Designing a nanobody against a Pseudomonas LexA repressor DNA-binding domain-containing protein

How do you grip a helical surface where greasy side chains sit among charged ones? Burying the first is favorable, while stripping water from the second is costly. That is the problem posed by this site on a LexA repressor DNA-binding domain-containing protein from Pseudomonas. Nothing here is measured: structures and binding outcomes alike are computed.

The target: MPNEQEADMANDLTEGQRKVLLAVEAFMHENLYPPTRAELAEVLGMASHNGPQEHLVALEKKGYVKLIPGTARGIQVLRSSS

The starting nanobody: AVQLQASGGGFVQPGGSLRLSCAASGFDFRYAGMGWFRQAPGKEREFVSYILIVVGLTYYADSVKGRFTISRDNSKNTVYLQMNSLRAEDTATYYCAKKLRLTANVRPEEYYYWGQGTQVTVSS

Predicted structure:
Amino acid sequence: MPNEQEADMANDLTEGQRKVLLAVEAFMHENLYPPTRAELAEVLGMASHNGPQEHLVALEKKGYVKLIPGTARGIQVLRSSS
Amino acid sequence: AVQLQASGGGFVQPGGSLRLSCAASGFDFRYAGMGWFRQAPGKEREFVSYILIVVGLTYYADSVKGRFTISRDNSKNTVYLQMNSLRAEDTATYYCAKKLRLTANVRPEEYYYWGQGTQVTVSS
């Protein structure tokens, strides 16, 4: 059934979510391993290491990433931003 | 091999404008973190501006905020630095650089790949 947010699924990422996904992809491409939340926050200029987490949770919910508990680098990209 | 070619320097009067270009090759431009640095004679190389290409996120040194704009053209694999309201203290050799890995640090030691410099001279 449809999600409770009533968001337009054809336009399915917010700008913040898109930027986080793109930064994960760029980091993995350039560094050859997934970023930590701290590294993502730093790359994106966020003040808090928790800044990316809300977006990552939303990206997982939307099927773009898988978040693996118990590891610092537990991000798998399942569906690319483009 | 990574290649960066900076161009567009020149002589300009105070208050004038110049646009620098950095043509890049040898890597996937979309994923790069790239920056502009400058060095005046007898001074250490200093950070000017940075762009994370894929998202268009930019940073500027305080001394250039509001006067300089970094941008990119993905179709040409080129980063630009638009320099407006130029001052004598902007006189320097300007270098473009690419980070080896994506980090938040703007220090020159984080940039492994460097282009040759282009001279900007601001004088009456």
């Amino acid at each position: 059934m449809p999600n409770e947010q009533e968001a337009d699924m054809a336009n399915d990422l917010t700008e913040g979510q898109r930027k986080v996904l793109l930064a994960v992809e760029a980091f993995m491409h350039e560094n050859l391993y997934p970023p930590t939340r701290a590294e993502l926050a730093e790359v994106l200029g966020m003040a808090s290491h928790n800044g990316p987490q809300e977006h990552l949770v939303a990206l997982e919910k939307k099927g773009y990433v898988k978040l693996i508990p118990g590891t610092a680098r537990g991000i798998q990209v399942l569906r690319s931003s483009s | 091999a990574v290649q960066l070619q900076a161009s567009g320097g020149g002589f300009v009067q105070p208050g004038g404008s110049l646009r620098l270009s950095c043509a890049a090759s040898g890597f996937d431009f979309r994923y790069a973190g790239m920056g502009w640095f400058r060095q005046a004679p007898g001074k250490e190389r200093e950070f000017v501006s940075y762009i994370l290409i894929v998202v268009g996120l930019t940073y500027y040194a305080d001394s250039v905020k509001g006067r300089f704009t970094i941008s990119r053209d993905n179709s040409k694999n080129t980063v630009y630095l638009q320099m407006n309201s130029l001052r004598a203290e902007d006189t320097a050799t300007y270098y473009c650089a690419k980070k080896l890995r994506l980090t938040a640090n703007v220090r020159p030691e984080e940039y492994y790949y460097w282009g040759q410099g282009t001279q900007v001279t601001v004088s009456s």

Numbering is sequential along each chain, not by antibody convention. Among the binder's loops, CDR1 sets Y31 against target A26, H29 and E30. CDR2 lays V54, V55 and L57 across target K19, L22 and L44. CDR3 rests L102 on target A26, F27 and E30.

Should we expect D to N at position 28, R to K at 101 and N to P at 105 to boost binding? Yes, a boost is predicted. Binder N28 keeps the contact with target H29, K101 still meets target N31 but loses a hydrogen bond, and position 105 makes no lasting contact. The contacts don't explain the gain, but all three mutations carry forward.

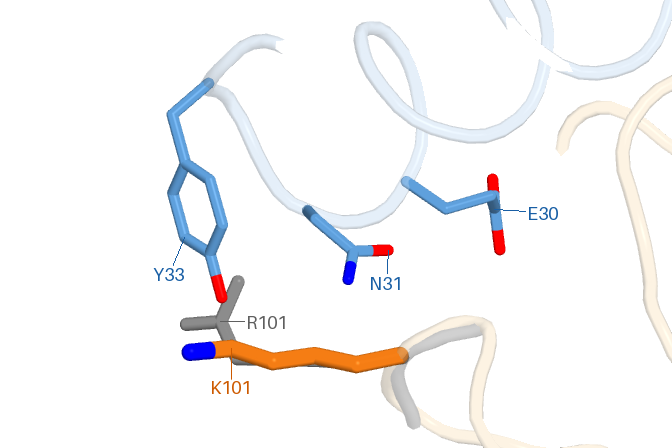
R to K at position 101, with the old side chain gray, the new one orange, and target E30, N31 and Y33 blue. In every panel, a dashed line is a polar contact in that particular model; a bond that most other predictions lack is treated as absent in the text.

Is a variant with L to T at position 52 and L to S at 102 predicted to bind more strongly than the best design so far? No, far more weakly, with no reliable bound structure. Binder L52 only grazes target V43, so the likelier loss is L102's hydrophobic cover of target A26 and F27.

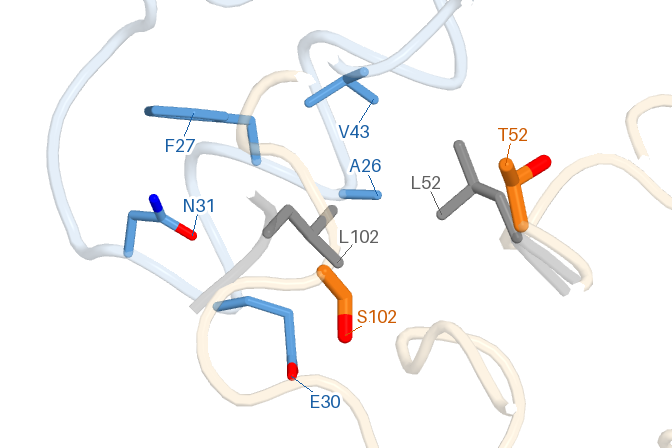
L to S at position 102 and L to T at 52, overlaid on the earlier pose with target A26, F27 and V43.

Do N to Q at position 28 and V to Q at 55 improve or worsen predicted binding? They worsen it greatly, leaving the pose uncertain. Binder N28 had touched target H29, and V55 target K19 and L22, whose hydrocarbon chains probably suit a polar amide poorly.

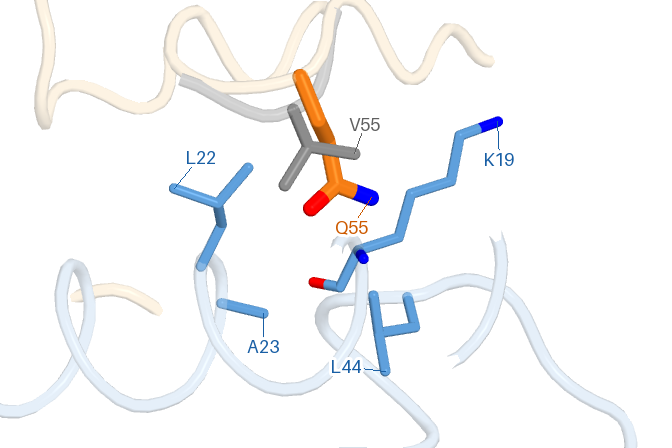
V to Q at position 55, with target K19, L22 and L44.

What comes of L to H at position 57 and L to Q at 102? Severely impaired binding is predicted, without a convincing complex. The leucines had covered target L44 and the patch around target F27, greasy surfaces that polar replacements likely match badly.

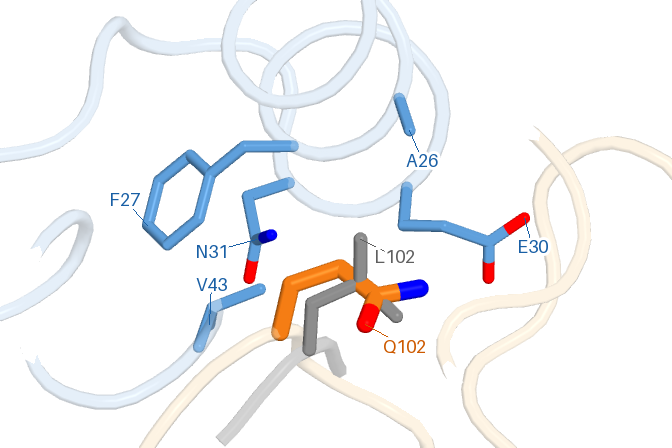
L to Q at position 102, with target A26, F27 and E30.

Would L to K at position 100 and L to H at 102 leave binding unaffected? No, predicted binding drops steeply, and the binder cannot be placed reliably. Its L100 merely brushes target E30, so suspicion falls on the flat, polar histidine replacing leucine beside target A26 and F27.

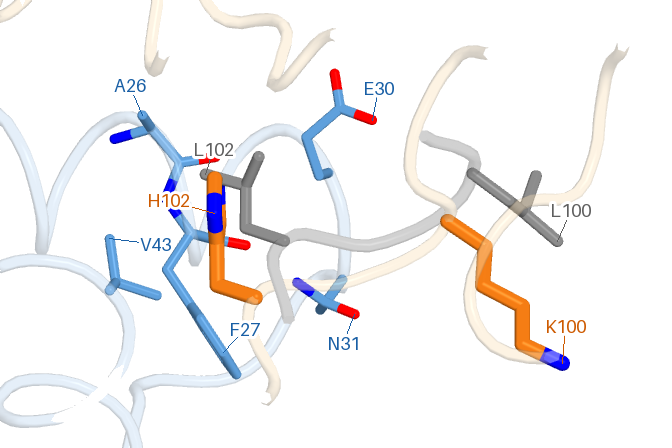
L to H at position 102 and L to K at 100, with target A26, F27 and E30.

Should we expect a boost from Y to F at position 31 and K to R at 101? No, expect a decline. Binder F31 keeps tyrosine's contacts, R101 regains its hydrogen bond to target N31, and R30 adds one to target S82. Tyrosine's hydroxyl may matter, but the contacts leave the decline unexplained.

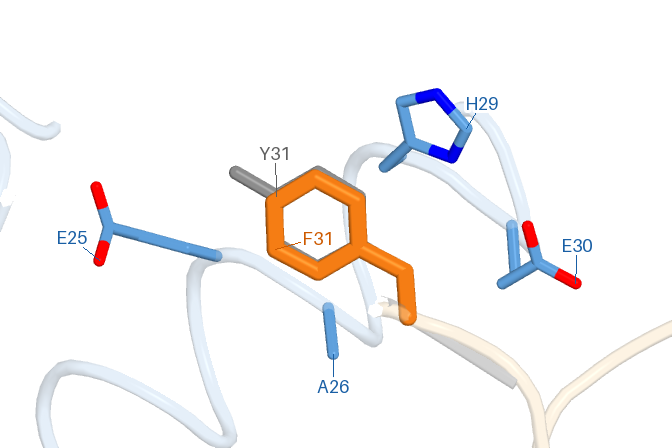
Y to F at position 31, with target E25, A26, H29 and E30.

Are R to Y at position 30 and T to V at 103 predicted to strengthen binding? No, it appears weaker. Binder position 30 still skims target L22 but leaves S81 and S82, while position 103 loses its faint touch on target V43. Such marginal contacts explain little.

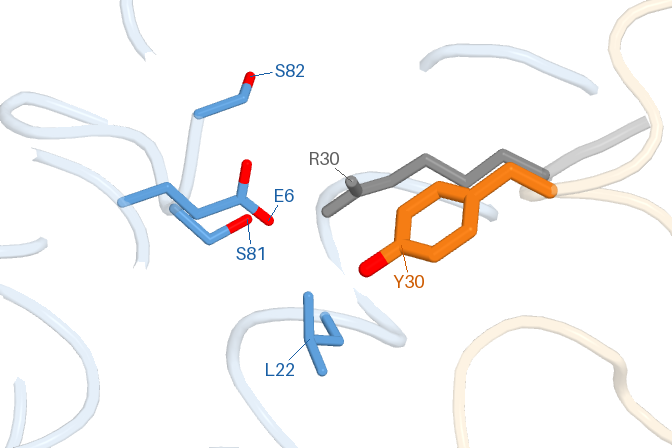
R to Y at position 30, with target L22, S81 and S82.

Do G to A at position 33, K to H at 99 and K to L at 101 help or hurt? They hurt predicted binding. Binder positions 33 and 99 still contribute little or no contact, while 101 loosens against target N31. Binder L102 also loses its backbone hydrogen bond to that residue, and Y31 leaves target E30, suggesting the disturbance spreads.

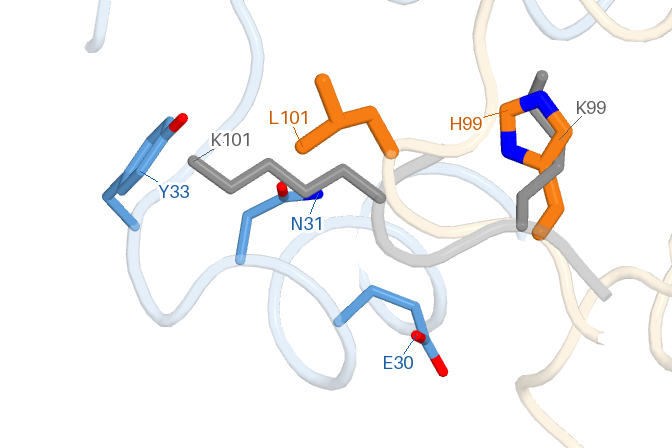
K to L at position 101 and K to H at 99, with target E30, N31 and Y33.

What is the outcome of Y to N at position 31, K to Y at 99 and K to N at 101? Predicted binding is badly impaired, and no dependable pose emerges. The lysines had brushed target E30 and rested on target N31. Binder Y31 had spanned target E25, A26, H29 and E30, probably too broad a surface for asparagine.

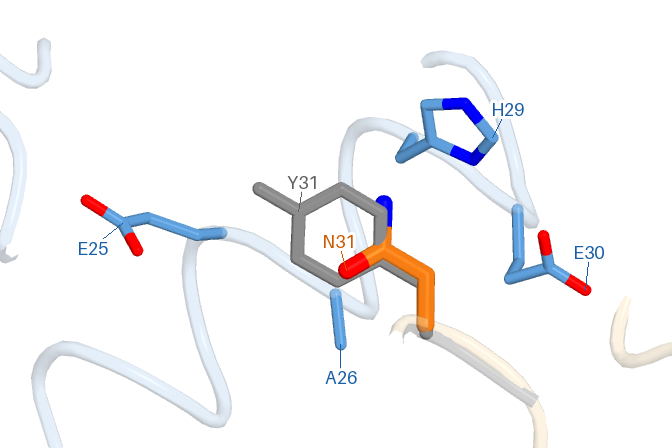
Y to N at position 31, overlaid on the earlier pose with target E25, A26, H29 and E30.

Is it true that I to V at position 53 and Y to F at 111 leave binding unaffected? No, predicted binding rises, and both mutations are kept. Neither position steadily touches the target, before or after. Neighboring binder V54 gains contact with target A26, perhaps because CDR2 settles differently.

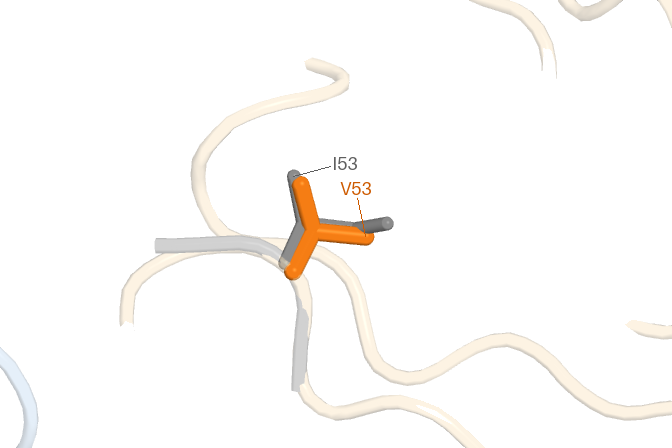
I to V at position 53, with no target residue close enough to draw.

Should Y to L at position 31, K to M at 98 and L to V at 102 boost binding? No, expect a large decline and an unresolved pose. Methionine cannot keep binder K98's salt bridge to target E30, and both residues covering target A26 shrink. Being greasy is apparently not enough.

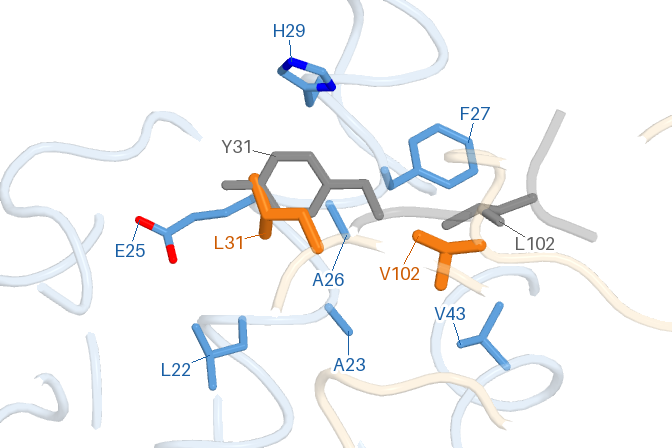
L to V at position 102 and Y to L at 31, with target A26, F27 and H29.

Is a variant with L to R at position 100 and E to N at 110 predicted to bind more strongly? Yes, and it becomes the best design so far. Binder position 100 still only grazes target E30, and 110 still makes no steady contact. However, binder L102 gains a backbone hydrogen bond to target E30, and T103 settles onto target F27 and E39. In exchange, the K98 salt bridge goes, Y31 leaves target E30, and V54 leaves target A26. The more positive loop may suit the target's glutamates.

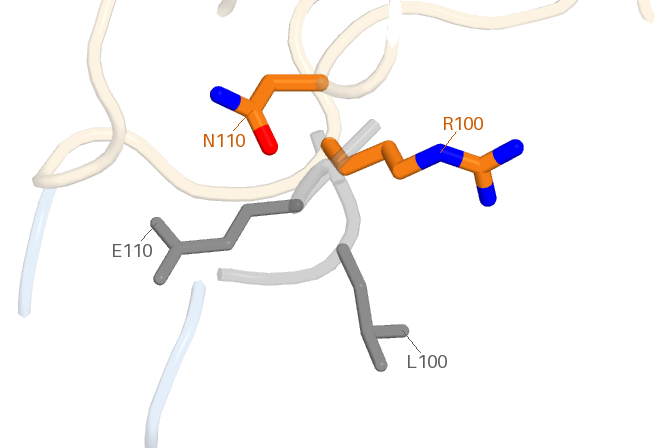
L to R at position 100 and E to N at 110, with no target residue close enough to draw.

Do L to P at position 52 and L to N at 57 improve or worsen predicted binding? They worsen it sharply. Binder P52 loses a light touch on target V43, and N57 barely reaches target L44, where leucine sat snugly. Nearby contacts reshuffle around target K19 and L22. Lost packing, a loop distorted by proline, or both could be responsible.

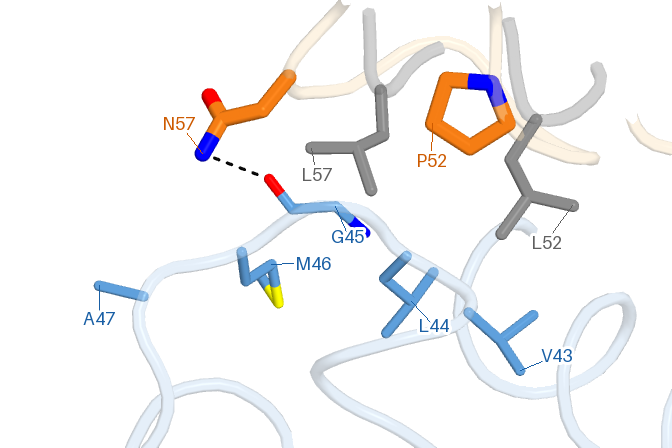
L to N at position 57 and L to P at 52, with the old binder overlaid on the new pose by target V43, L44 and G45.

How do Y to M at position 31, V to T at 54 and L to T at 102 fare? Modelled binding is heavily impaired, with no trustworthy placement. The binder loses its ring against target H29 and introduces hydroxyls where it had met target L22, A26 and V43, probably a poor match for those nonpolar residues.

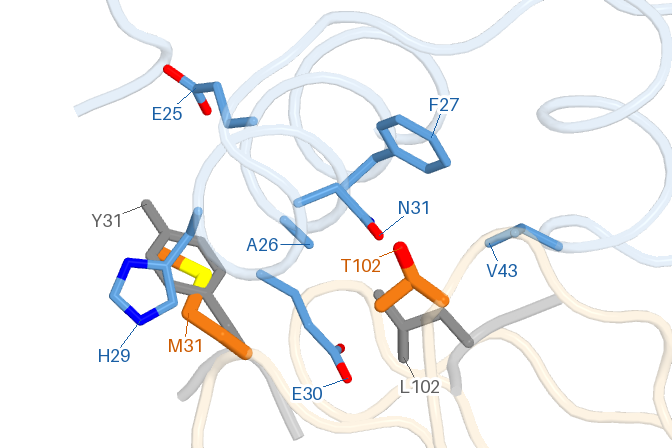
L to T at position 102 and Y to M at 31, with target A26, H29 and V43.

Would Y to R at position 59, L to P at 102 and T to K at 103 leave binding unchanged? No, predicted binding plunges, and the complex is uncertain. Binder Y59 had hydrogen-bonded to the backbone of target L44 and G45, and T103 had fitted against target F27, E39 and E42. Proline, lacking a backbone NH, may also break position 102's bond to target E30.

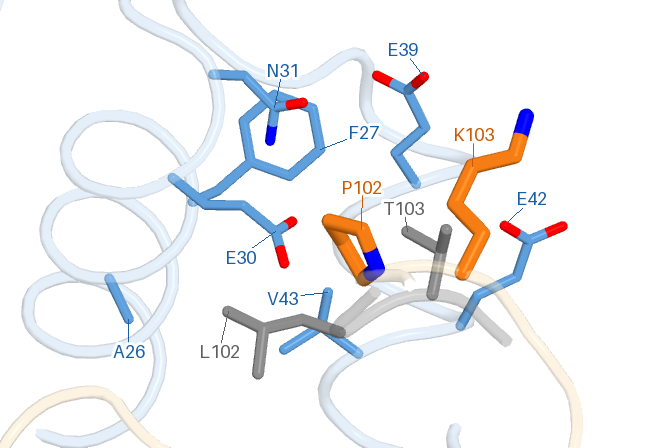
L to P at position 102 and T to K at 103, overlaid on the earlier pose with target F27, E30 and E39.

Can we expect a boost from R to H at position 100 and L to F at 102? No, expect a steep decline. Binder F102 keeps leucine's contacts and adds target F27, but H100 drifts from target E30. Despite other gains, binder N28, Y31 and T103 lose target H29, E25 and E39, respectively. The bulkier ring or the lost charge may be to blame.

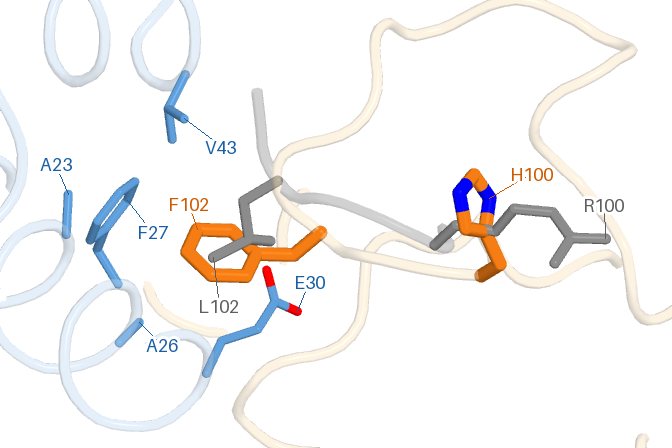
L to F at position 102 and R to H at 100, with target A26, F27, E30 and V43.

Are V to L at position 55 and L to I at 57 predicted to tighten binding? No, it appears weaker. Binder I57 still meets target L44, while L55 keeps target K19 and L22 but loses L44. Even among similar side chains, shape seems to count.

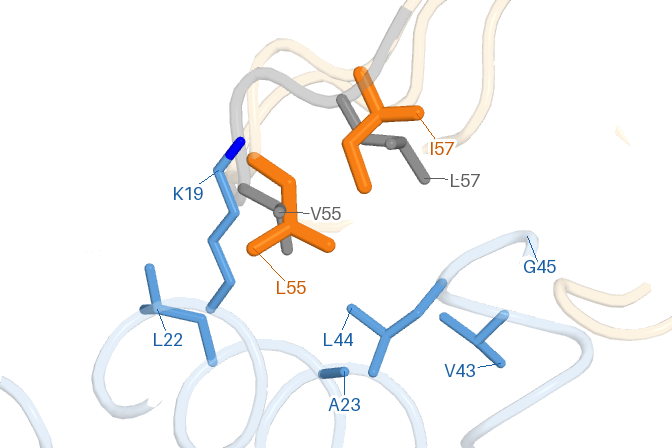
V to L at position 55 and L to I at 57, with target K19, L22 and L44.

The best design overall carries D to N at position 28, I to V at 53, L to R at 100, R to K at 101, N to P at 105, E to N at 110 and Y to F at 111. It is predicted to bind far better than the start, with a confidently modelled interface.

Its sequence: AVQLQASGGGFVQPGGSLRLSCAASGFNFRYAGMGWFRQAPGKEREFVSYILVVVGLTYYADSVKGRFTISRDNSKNTVYLQMNSLRAEDTATYYCAKKRKLTAPVRPENFYYWGQGTQVTVSS

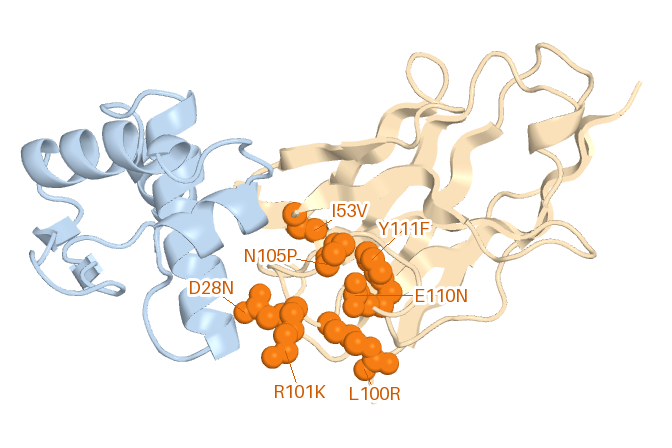
The final complex, with the target pale blue, the binder pale orange and changed side chains as orange spheres.

What does this target want? The predictions favor a binder with leucine at 102 against target A26, E30 and V43, and tyrosine at 31 across target E25, A26 and H29. They favor keeping aliphatic V54, V55 and L57 over target K19, L22 and L44. Around these, binder Y59 hydrogen-bonds to the target backbone, N28 meets target H29, and small T103 fits beside target F27.

Every step combines mutations, so each preference is an inference. Still, the predicted gains come from changes at the rim or away from the interface, including a more positive CDR3. The predictions favor exploring there, and avoiding polar residues, proline or changes of size and shape at the central hydrophobic positions.